The target is a bacterial GH16 domain-containing protein, a member of a glycoside hydrolase family. The site on it combines a short stretch of strand with surrounding loops rich in glycine, proline and aromatic residues.

Target sequence: MRSGFPLLLLPLALSAGEWREVWRDDFNGKELDWTKWSVEENGHGGGNNELQYYFDRPQNLRVEDGHLIIEARKEKVNVAGVQKDYSSARIRTKRRADWLYGRFEMSAQLPAGKGVWPAFWMLPSEEKYGGWAASGEIDIMEFKGHEPDQVHGTLHFGAPWPKNIYKGQPYRLPKGDFTSGFHVFAVEWERESFRWFVDGIQVQEQKEWNSSGGPYPAPFDQKYFLLLNLAVGGGFGGPVGAETRFPARFKVDYVRVLQR

The starting binder was a 122-residue nanobody: QVQLVESGGGLVQAGGSLRLSCAASGRTFGLNNMGWFRQAPGKERDIVAAINLASGELYYADSVKGRFTISRDNAKNTVYLQMNSLKPEDTAVYYCNASRYGIGEVNEDASWGQGTQVTVSS

Predicted starting complex, target first:
Amino acid sequence: MRSGFPLLLLPLALSAGEWREVWRDDFNGKELDWTKWSVEENGHGGGNNELQYYFDRPQNLRVEDGHLIIEARKEKVNVAGVQKDYSSARIRTKRRADWLYGRFEMSAQLPAGKGVWPAFWMLPSEEKYGGWAASGEIDIMEFKGHEPDQVHGTLHFGAPWPKNIYKGQPYRLPKGDFTSGFHVFAVEWERESFRWFVDGIQVQEQKEWNSSGGPYPAPFDQKYFLLLNLAVGGGFGGPVGAETRFPARFKVDYVRVLQR
Amino acid sequence: QVQLVESGGGLVQAGGSLRLSCAASGRTFGLNNMGWFRQAPGKERDIVAAINLASGELYYADSVKGRFTISRDNAKNTVYLQMNSLKPEDTAVYYCNASRYGIGEVNEDASWGQGTQVTVSS
């Protein structure tokens, strides 16, 4: 009797790598974790005619009951000749944390009112491919109070202004709006794809972009840092409504980053 | 919905001047980037000049620097292109463009005018 050859067992399928959490802020401390975040202070309006001055003050930026609170207020501001009628805050992980690829996720309750513009987004740590937007911008979530049931995900790329390109689309919540409770906003960024998610539902995918400064997949083949802010007015946010109530609060339960 | 209407085109001899106007109407809030493109016969449409209405930043194509000036009248929602020292190679249809963040060719919220013909005779 001849013994049979041993059967070589090959794996039948390669599973996708699992997402592993590499960074998180739960906002559970007594104050913002300054090892993770820095604060912008300015009133230049972002090239968007934004109406707020960003401060590093508890009135506009604090941790409270396990949440990050970014609070816009209606108040007259005069700082070194810059005059604004609103205050708010903008924070970022620049020079503290950045990532190449991953899942970037936030749980937040968005502020109500015409003219509010909360955002969760990313900028490159270096201008490797030239000025904005040749080195890119990744917008995970933008919201305007004029359309409280919609959020936007957008890529900015191409050449330096004015030849920049931007591409995105809105997602409309099937029922209710984003101001009445917490929702989860995420982007999954891979070498040749971006996918946006709202409450676990994929709402957009992009696979095509360019940069005048380098070959595809530039500008999204470099490290990016996170930003959070609450703008008032501006091109996207729109005019402040007569009935818009201040203070307006952008409440964040957590931010996390996963990689695979 | 935004409407852009160009005017001021025409026939001019080389060395002459024209002033183009682009009047914006309708829902213009948030369109902070306006500019001019031109399309010469047999060529692709090219950017000529741009302005960010919020910051005041300006752009000019190399071929028109020193000869063309973009400006604005916010009260009239109008952007102008003053074209001096015109050359036969400036002959084109000139289009006004407006958008939220920039005036690249394929921006999804861009508005375009119908165009105005500029002809520079030699």
């Amino acid at each position: 009797m001849r013994s049979g050859f041993p059967l070589l067992l090959l794996p039948l399928a390669l599973s996708a790598g699992e997402w592993r959490e590499v960074w998180r802020d739960d906002f559970n401390g007594k104050e913002l974790d300054w090892t993770k975040w820095s604060v912008e202070e300015n009133g230049h309006g972002g090239g968007n005619n934004e109406l707020q001055y960003y401060f590093d003050r508890p009135q506009n930026l604090r941790v409270e009951d396990g949440h990050l609170i970014i609070e816009a207020r209606k108040e007259k501001v005069n700082v070194a000749g810059v005059q604004k009628d609103y205050s708010s805050a903008r924070i970022r992980t620049k020079r503290r944390a950045d990532w190449l690829y991953g899942r970037f996720e936030m749980s937040a309750q968005l502020p109500a009112g015409k003219g509010v513009w909360p955002a969760f987004w990313m900028l490159p740590s270096e201008e490797k491919y030239g000025g904005w937007a040749a080195s890119g911008e990744i917008d995970i979530m933008e919201f305007k109070g004029h359309e409280p049931d919609q959020v936007h995900g957008t890529l900015h790329f191409g050449a330096p202004w004015p030849k920049n390109i931007y591409k995105g689309q809105p997602y409309r919540l099937p029922k209710g709006d984003f101001t009445s409770g917490f929702h989860v906003f995420a982007v999954e960024w891979e070498r040749e794809s971006f996918r946006w998610f709202v409450d676990g539902i994929q709402v957009q995918e992009q696979k095509e972009w360019n940069s005048s400064g380098g070959p595809y997949p530039a500008p999204f083949d470099q490290k990016y840092f996170l930003l959070l802010n609450l703008a008032v007015g501006g091109g996207f946010g729109g005019p402040v409504g007569a009935e818009t109530r201040f203070p307006a609060r952008f409440k964040v339960d957590y931010v996390r980053v996963l990689q695979r | 919905q935004v409407q852009l209407v160009e005017s001021g085109g025409g026939l001019v001899q080389a060395g002459g001047s024209l002033r183009l106007s682009c009047a914006a109407s309708g829902r213009t809030f948030g369109l902070n980037n306006m500019g001019w493109f031109r399309q010469a016969p047999g060529k692709e449409r090219d950017i000529v000049a741009a302005i960010n209405l919020a910051s005041g930043e300006l752009y000019y194509a190399d071929s028109v620097k020193g000869r063309f000036t973009i400006s604005r009248d916010n009260a009239k929602n109008t952007v102008y292109l003053q074209m001096n020292s015109l050359k036969p190679e400036d002959t084109a249809v000139y289009y006004c463009n407006a958008s939220r963040y920039g005036i690249g060719e394929v921006n999804e919220d861009a508005s375009w005018g119908q165009g105005t013909q500029v002809t520079v005779s030699s």

Numbering is sequential along each chain, rather than by an antibody scheme. Every structure and every effect on binding described here was predicted by computation, not measured.

At the start, the binder's CDR2 gathered around target W161 and P162, CDR3 ran alongside target N164 and Y166, and CDR1 reached target N48, W161 and P239. Each trial was made on the running best and compared with it, and all substitutions were in the binder.

Trial 1, F29G, left predicted binding about unchanged and was not kept. In CDR1, F29 had rested against target G234, G238 and P239, whereas glycine made no lasting contact. The ring apparently contributed little despite lying at the interface.

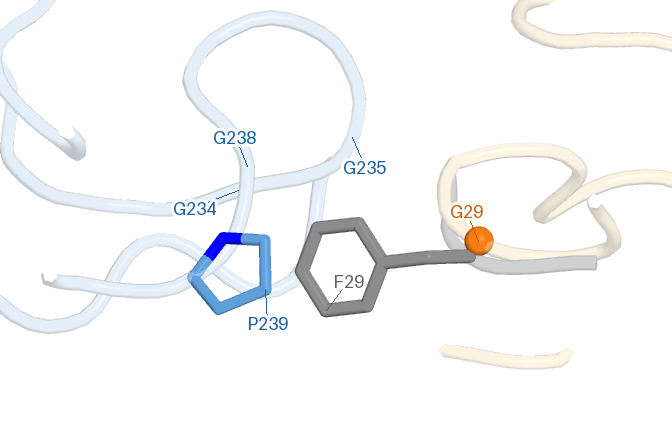
F29G, with the old side chain in gray, the new residue in orange and target G234, G235, G238 and P239 in blue. The close-ups each come from a single predicted structure, whose polar contacts are dashed; the discussion ignores those that don't recur across predictions.

In trial 2, A50L made the modelled interaction much weaker. Both side chains at this CDR2 position touched target W161 and P162, but with leucine, binder A54 lost contact with target N49. The larger residue probably pushed the loop out of place.

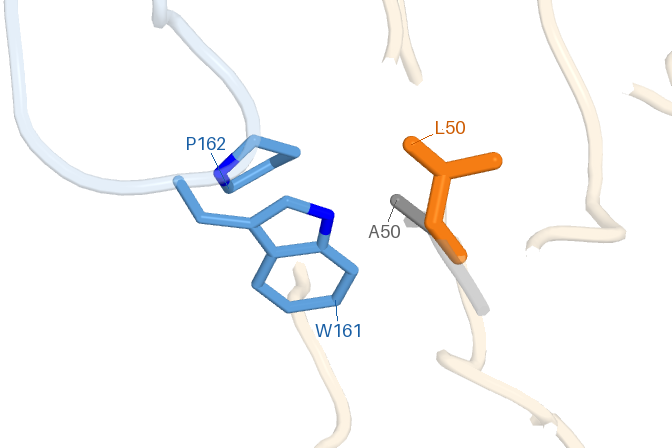
A50L beside target W161 and P162.

Trial 3, N33F/N52M, greatly reduced predicted binding. N33 in CDR1 had hydrogen-bonded to target W161, while N52 in CDR2 touched that tryptophan and bonded to the backbone of target G47. The variant could not be placed reliably on the target. Lost hydrogen bonds or added bulk at either position may have been responsible.

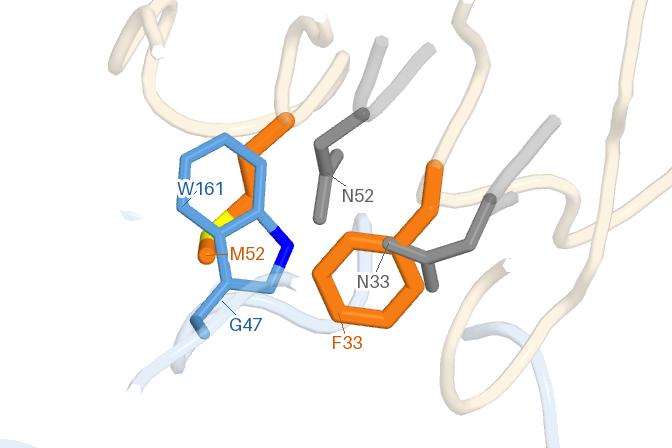
N33F/N52M with target G47 and W161.

With G30S/L58T in trial 4, predicted affinity was higher, and this became the running best. Before and after, position 30 in CDR1 only grazed target G235, as position 58 in CDR2 did target W161. Binder N32 gained packing against target N48, which suggested an indirect adjustment of CDR1, but neither substitution could be credited alone.

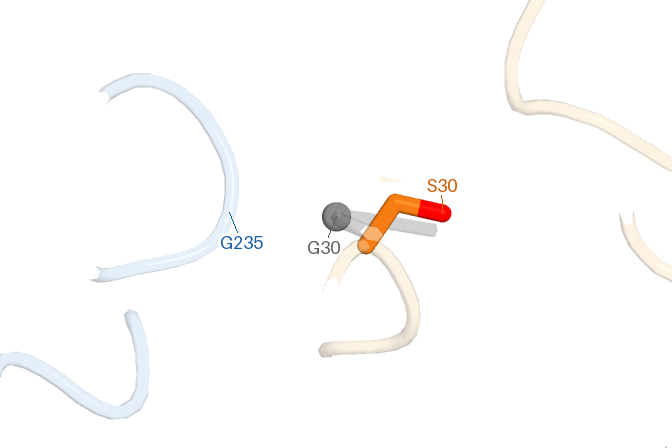
G30S near target G235.

Trial 5, N33V/T58I, performed about the same in silico and was set aside. Valine replaced the hydrogen bond to target W161 with nonpolar contact, while binder A50 and Y59 stopped packing against that ring. Position 58 stayed marginal. The N33 hydrogen bond thus seemed replaceable, at least with a small side chain.

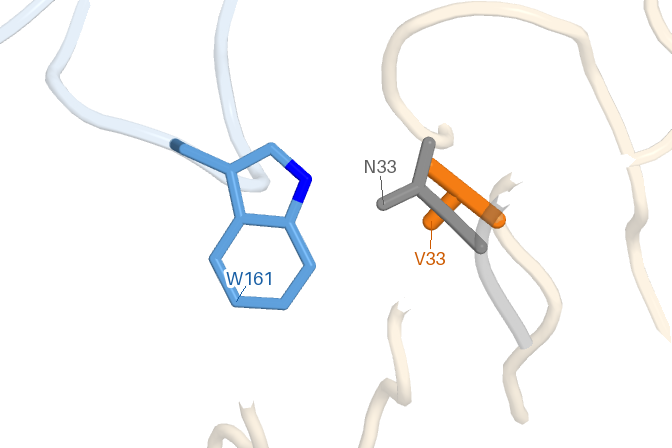
N33V next to target W161.

For F29L/Y59M in trial 6, predicted affinity was far lower. Leucine kept contact with target P239 but lost G238. In CDR2, methionine still lay against target W161 and P162, but the tyrosine's packing and hydrogen bond with target K163 disappeared. Framework residue I47 also came away from target P162. Since removing the F29 ring had been tolerated, Y59M was the likelier cause.

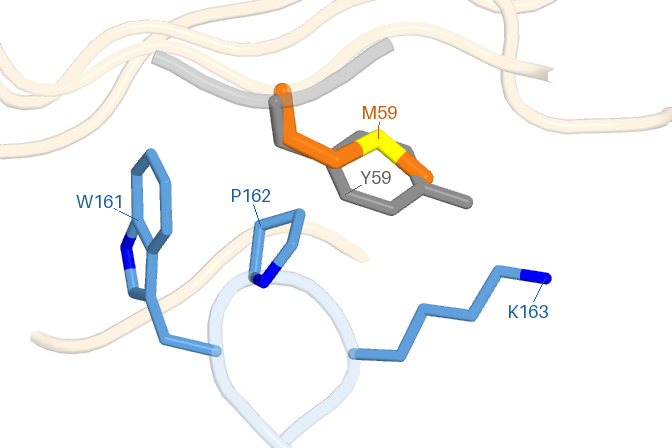
Y59M with target W161, P162 and K163.

Trial 7 introduced V106E, which improved predicted binding and was carried forward. Neither valine nor glutamate at this CDR3 position held a consistent contact with the target, so the contacts did not explain the gain.

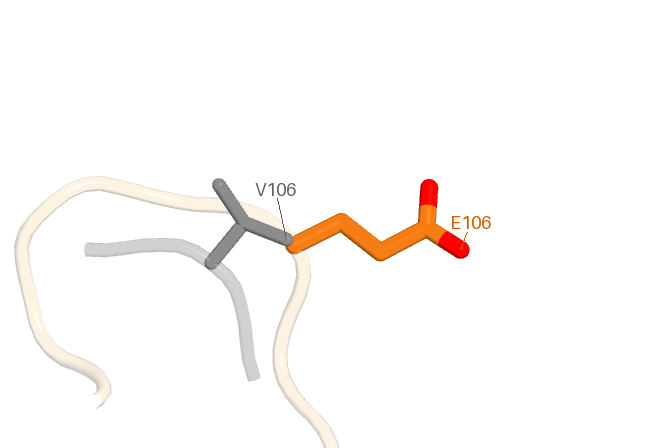
V106E, with no target residue near enough to be drawn.

In trial 8, R100P underperformed the running best in silico. It removed a CDR3 positive charge that sat close to target K144, also positive, and left a proline that just brushed target Y166. Binder E106 gained contact with target I165 and binder N107 rearranged its hydrogen bonds, but binder A54 and I103 lost their packing against target G47 and P162, respectively. Proline restricts the backbone and lacks an amide hydrogen, so it may have distorted the loop.

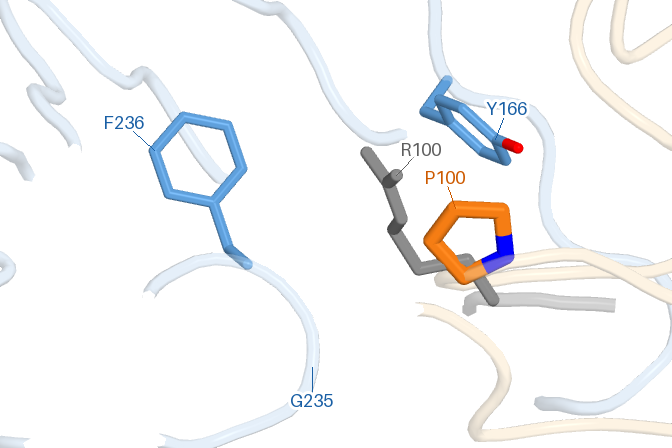
R100P among target Y166, G235 and F236.

The modelled interaction got stronger with G104N in trial 9, giving a new running best. Glycine had made no stable contact in the preceding design, whereas asparagine hydrogen-bonded to the backbone of target K163 and lay against K163 and I165. Elsewhere in CDR3, R100 and Y101 gained backbone hydrogen bonds to target Y166 and E106 reached target I165, although N107 lost a bond to Y166. An amide side chain suits exposed backbone, and it plausibly helped seat the loop along the strand.

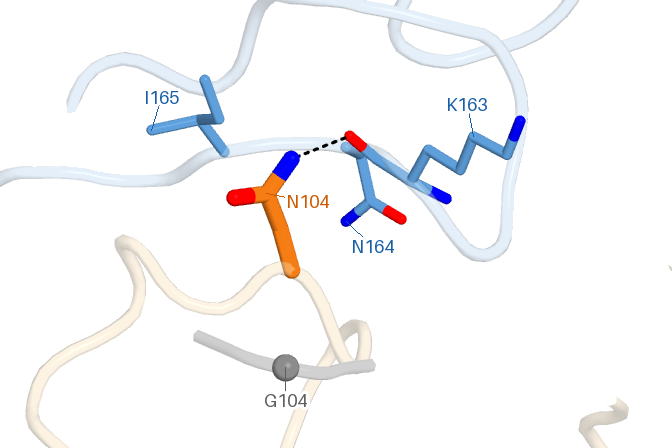
G104N, with the old binder laid onto the new pose, beside target K163, N164 and I165.

Trial 10, E57M/R100M, made no clear difference to predicted affinity and was not adopted. In CDR2, M57 touched target W161 as glutamate had. M100 preserved the backbone bond to target Y166 and the contact with F236, added target G235, and removed the charge near target K144. Taken with R100P, this suggested that the backbone at position 100 mattered more than the charge.

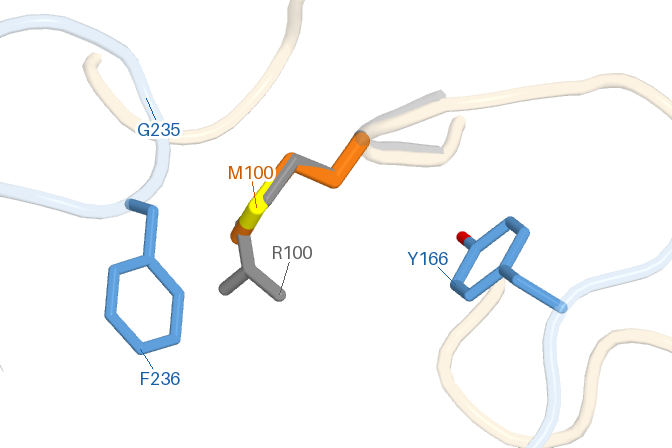
R100M among target Y166, G235 and F236.

In trial 11, S99A/I103L outperformed the running best in silico and replaced it. Within CDR3, alanine gave up serine's hydrogen bond to target Y166, and leucine retained the backbone-to-backbone bond with target P162. These contacts offered no explanation for the improvement, and the substitutions were not tested separately.

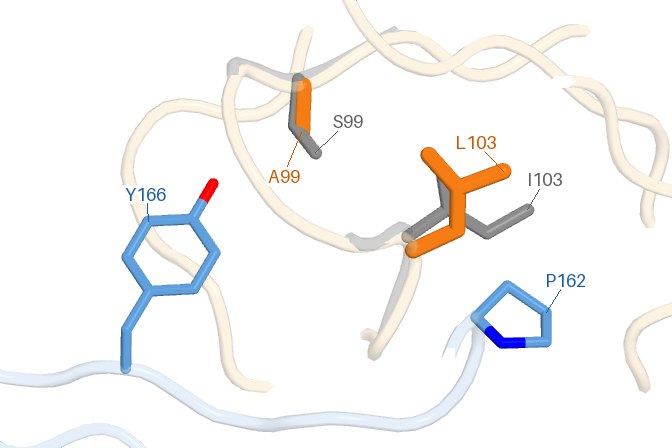
S99A/I103L with target P162 and Y166.

Trial 12, I51V/G102F, sharply reduced predicted binding. I51 in CDR2 had scarcely met target W161, and G102 in CDR3 had lightly touched target P162, N164 and Y166. No dependable binding arrangement emerged for the variant. A phenyl ring in place of glycine was the more drastic change and may not have fitted, though the pair could not establish that.

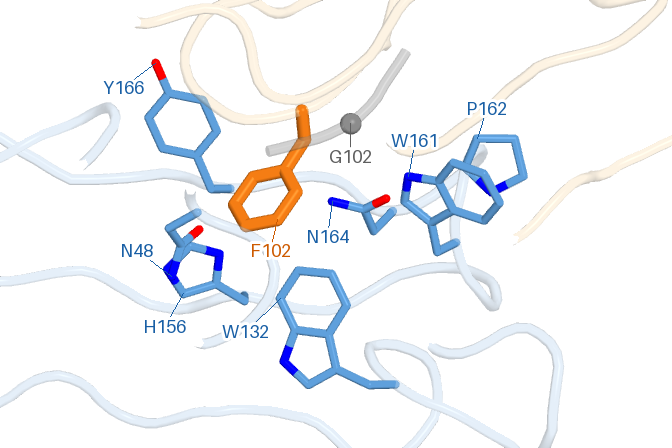
G102F amid target N48, W132, H156, W161, P162, N164 and Y166.

With N33D/G102N in trial 13, predicted affinity was much lower, and again the complex could not be modelled with confidence. Aspartate put a charge where N33 had bonded to target W161, and asparagine added bulk near the target strand. Either could have disturbed the fit.

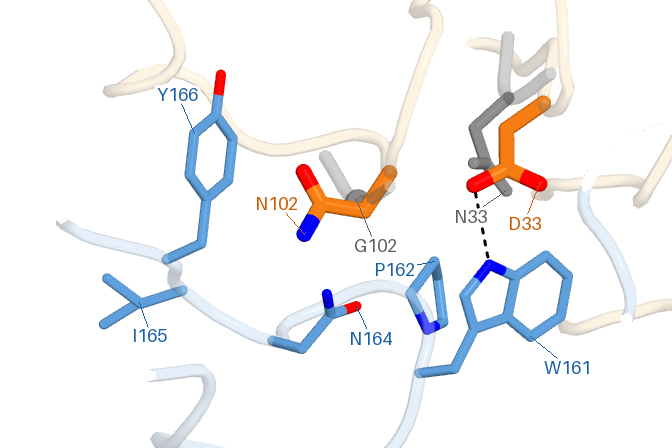
N33D/G102N with target W161, P162, N164, I165 and Y166.

Trial 14 tested G102Q alone, and the modelled interaction became far weaker. Glutamine made contacts of its own, lying against target I165 and Y166 and bonding to the Y166 backbone. However, binder R100 and Y101 lost their backbone bonds to target Y166, and binder L103 lost its bond to target P162. A side chain here apparently pried the neighbouring backbone off the target, an inference consistent with all the replacements of G102.

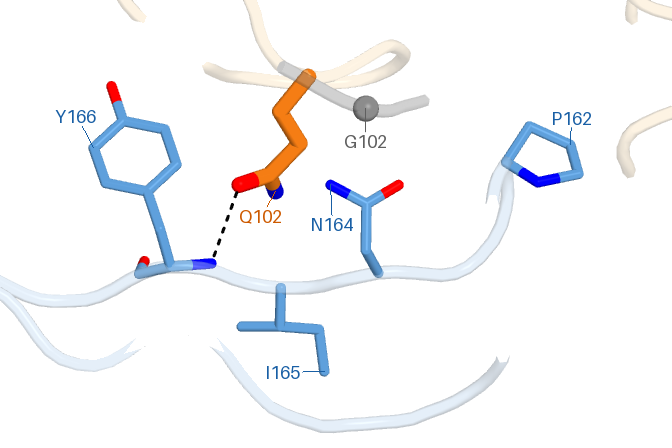
G102Q beside target P162, N164, I165 and Y166.

In trial 15, F29Y left predicted affinity much as it was, and the running best stood. Tyrosine covered target G238 and P239 just as phenylalanine had, with no evident benefit from its hydroxyl.

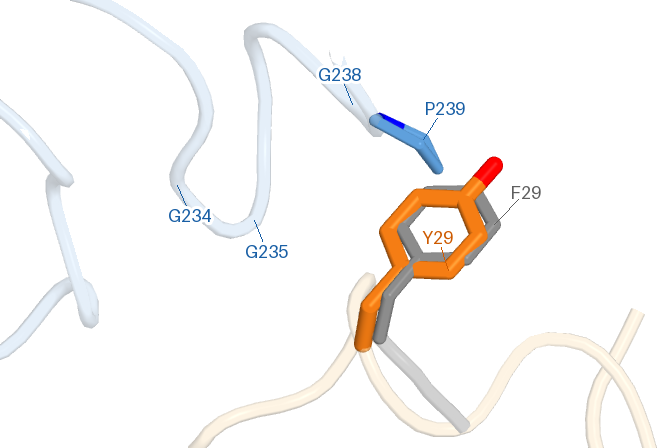
F29Y near target G234, G235, G238 and P239.

Trial 16, N52V/Y59H, reduced predicted binding. Valine exchanged the hydrogen bond to the target G47 backbone for contact with W161, and binder A54 also lost touch with G47. Histidine stayed against target W161 and P162 but, like methionine earlier, did not engage K163. New contacts from binder N32 to target G47 and from binder N104 to target K163 evidently did not compensate. Either substitution may have carried the cost.

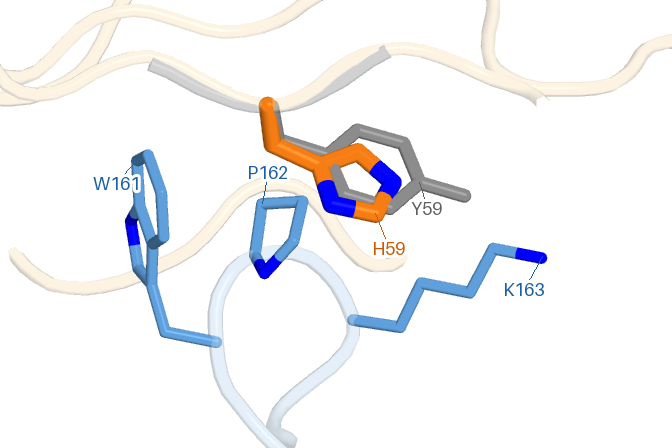
Y59H with target W161, P162 and K163.

The overall best was the design from trial 11, carrying G30S/L58T/S99A/I103L/G104N/V106E. It far outperformed the start in silico, and its interface was modelled with confidence. In that model, binder E106 touched target I165 and formed a salt bridge with target K167, contacts not seen when it was introduced.

Final sequence: QVQLVESGGGLVQAGGSLRLSCAASGRTFSLNNMGWFRQAPGKERDIVAAINLASGETYYADSVKGRFTISRDNAKNTVYLQMNSLKPEDTAVYYCNAARYGLNEENEDASWGQGTQVTVSS

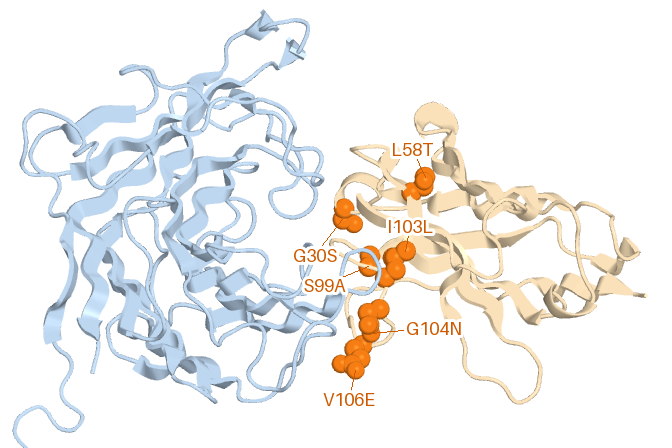
The whole final complex, with the target in pale blue, the binder in pale orange and the side chains that differ from the start as orange spheres.

Against this target, the predictions favored a CDR3 whose backbone at positions 100, 101 and 103 hydrogen-bonded along target P162, N164 and Y166, with binder Y101 against target H156 and Y166, and binder N107 and D109 also holding Y166. They preferred glycine at 102, asparagine at 104 to reach the target backbone, and glutamate at 106 near target K167. The pairs S30/T58 and A99/L103 were favored as well, though individual contributions remained unresolved.

Around target W161 and P162, the predictions favored a small residue at binder position 50 and a compact, neutral one at 33. On the evidence of paired substitutions, they also preferred asparagine at 52 to bond to target G47 and tyrosine at 59 to engage target K163. Position 29 was permissive. The changes to avoid were bulk at 50, proline at 100 and a side chain at 102, where even added contacts came with much weaker predicted binding.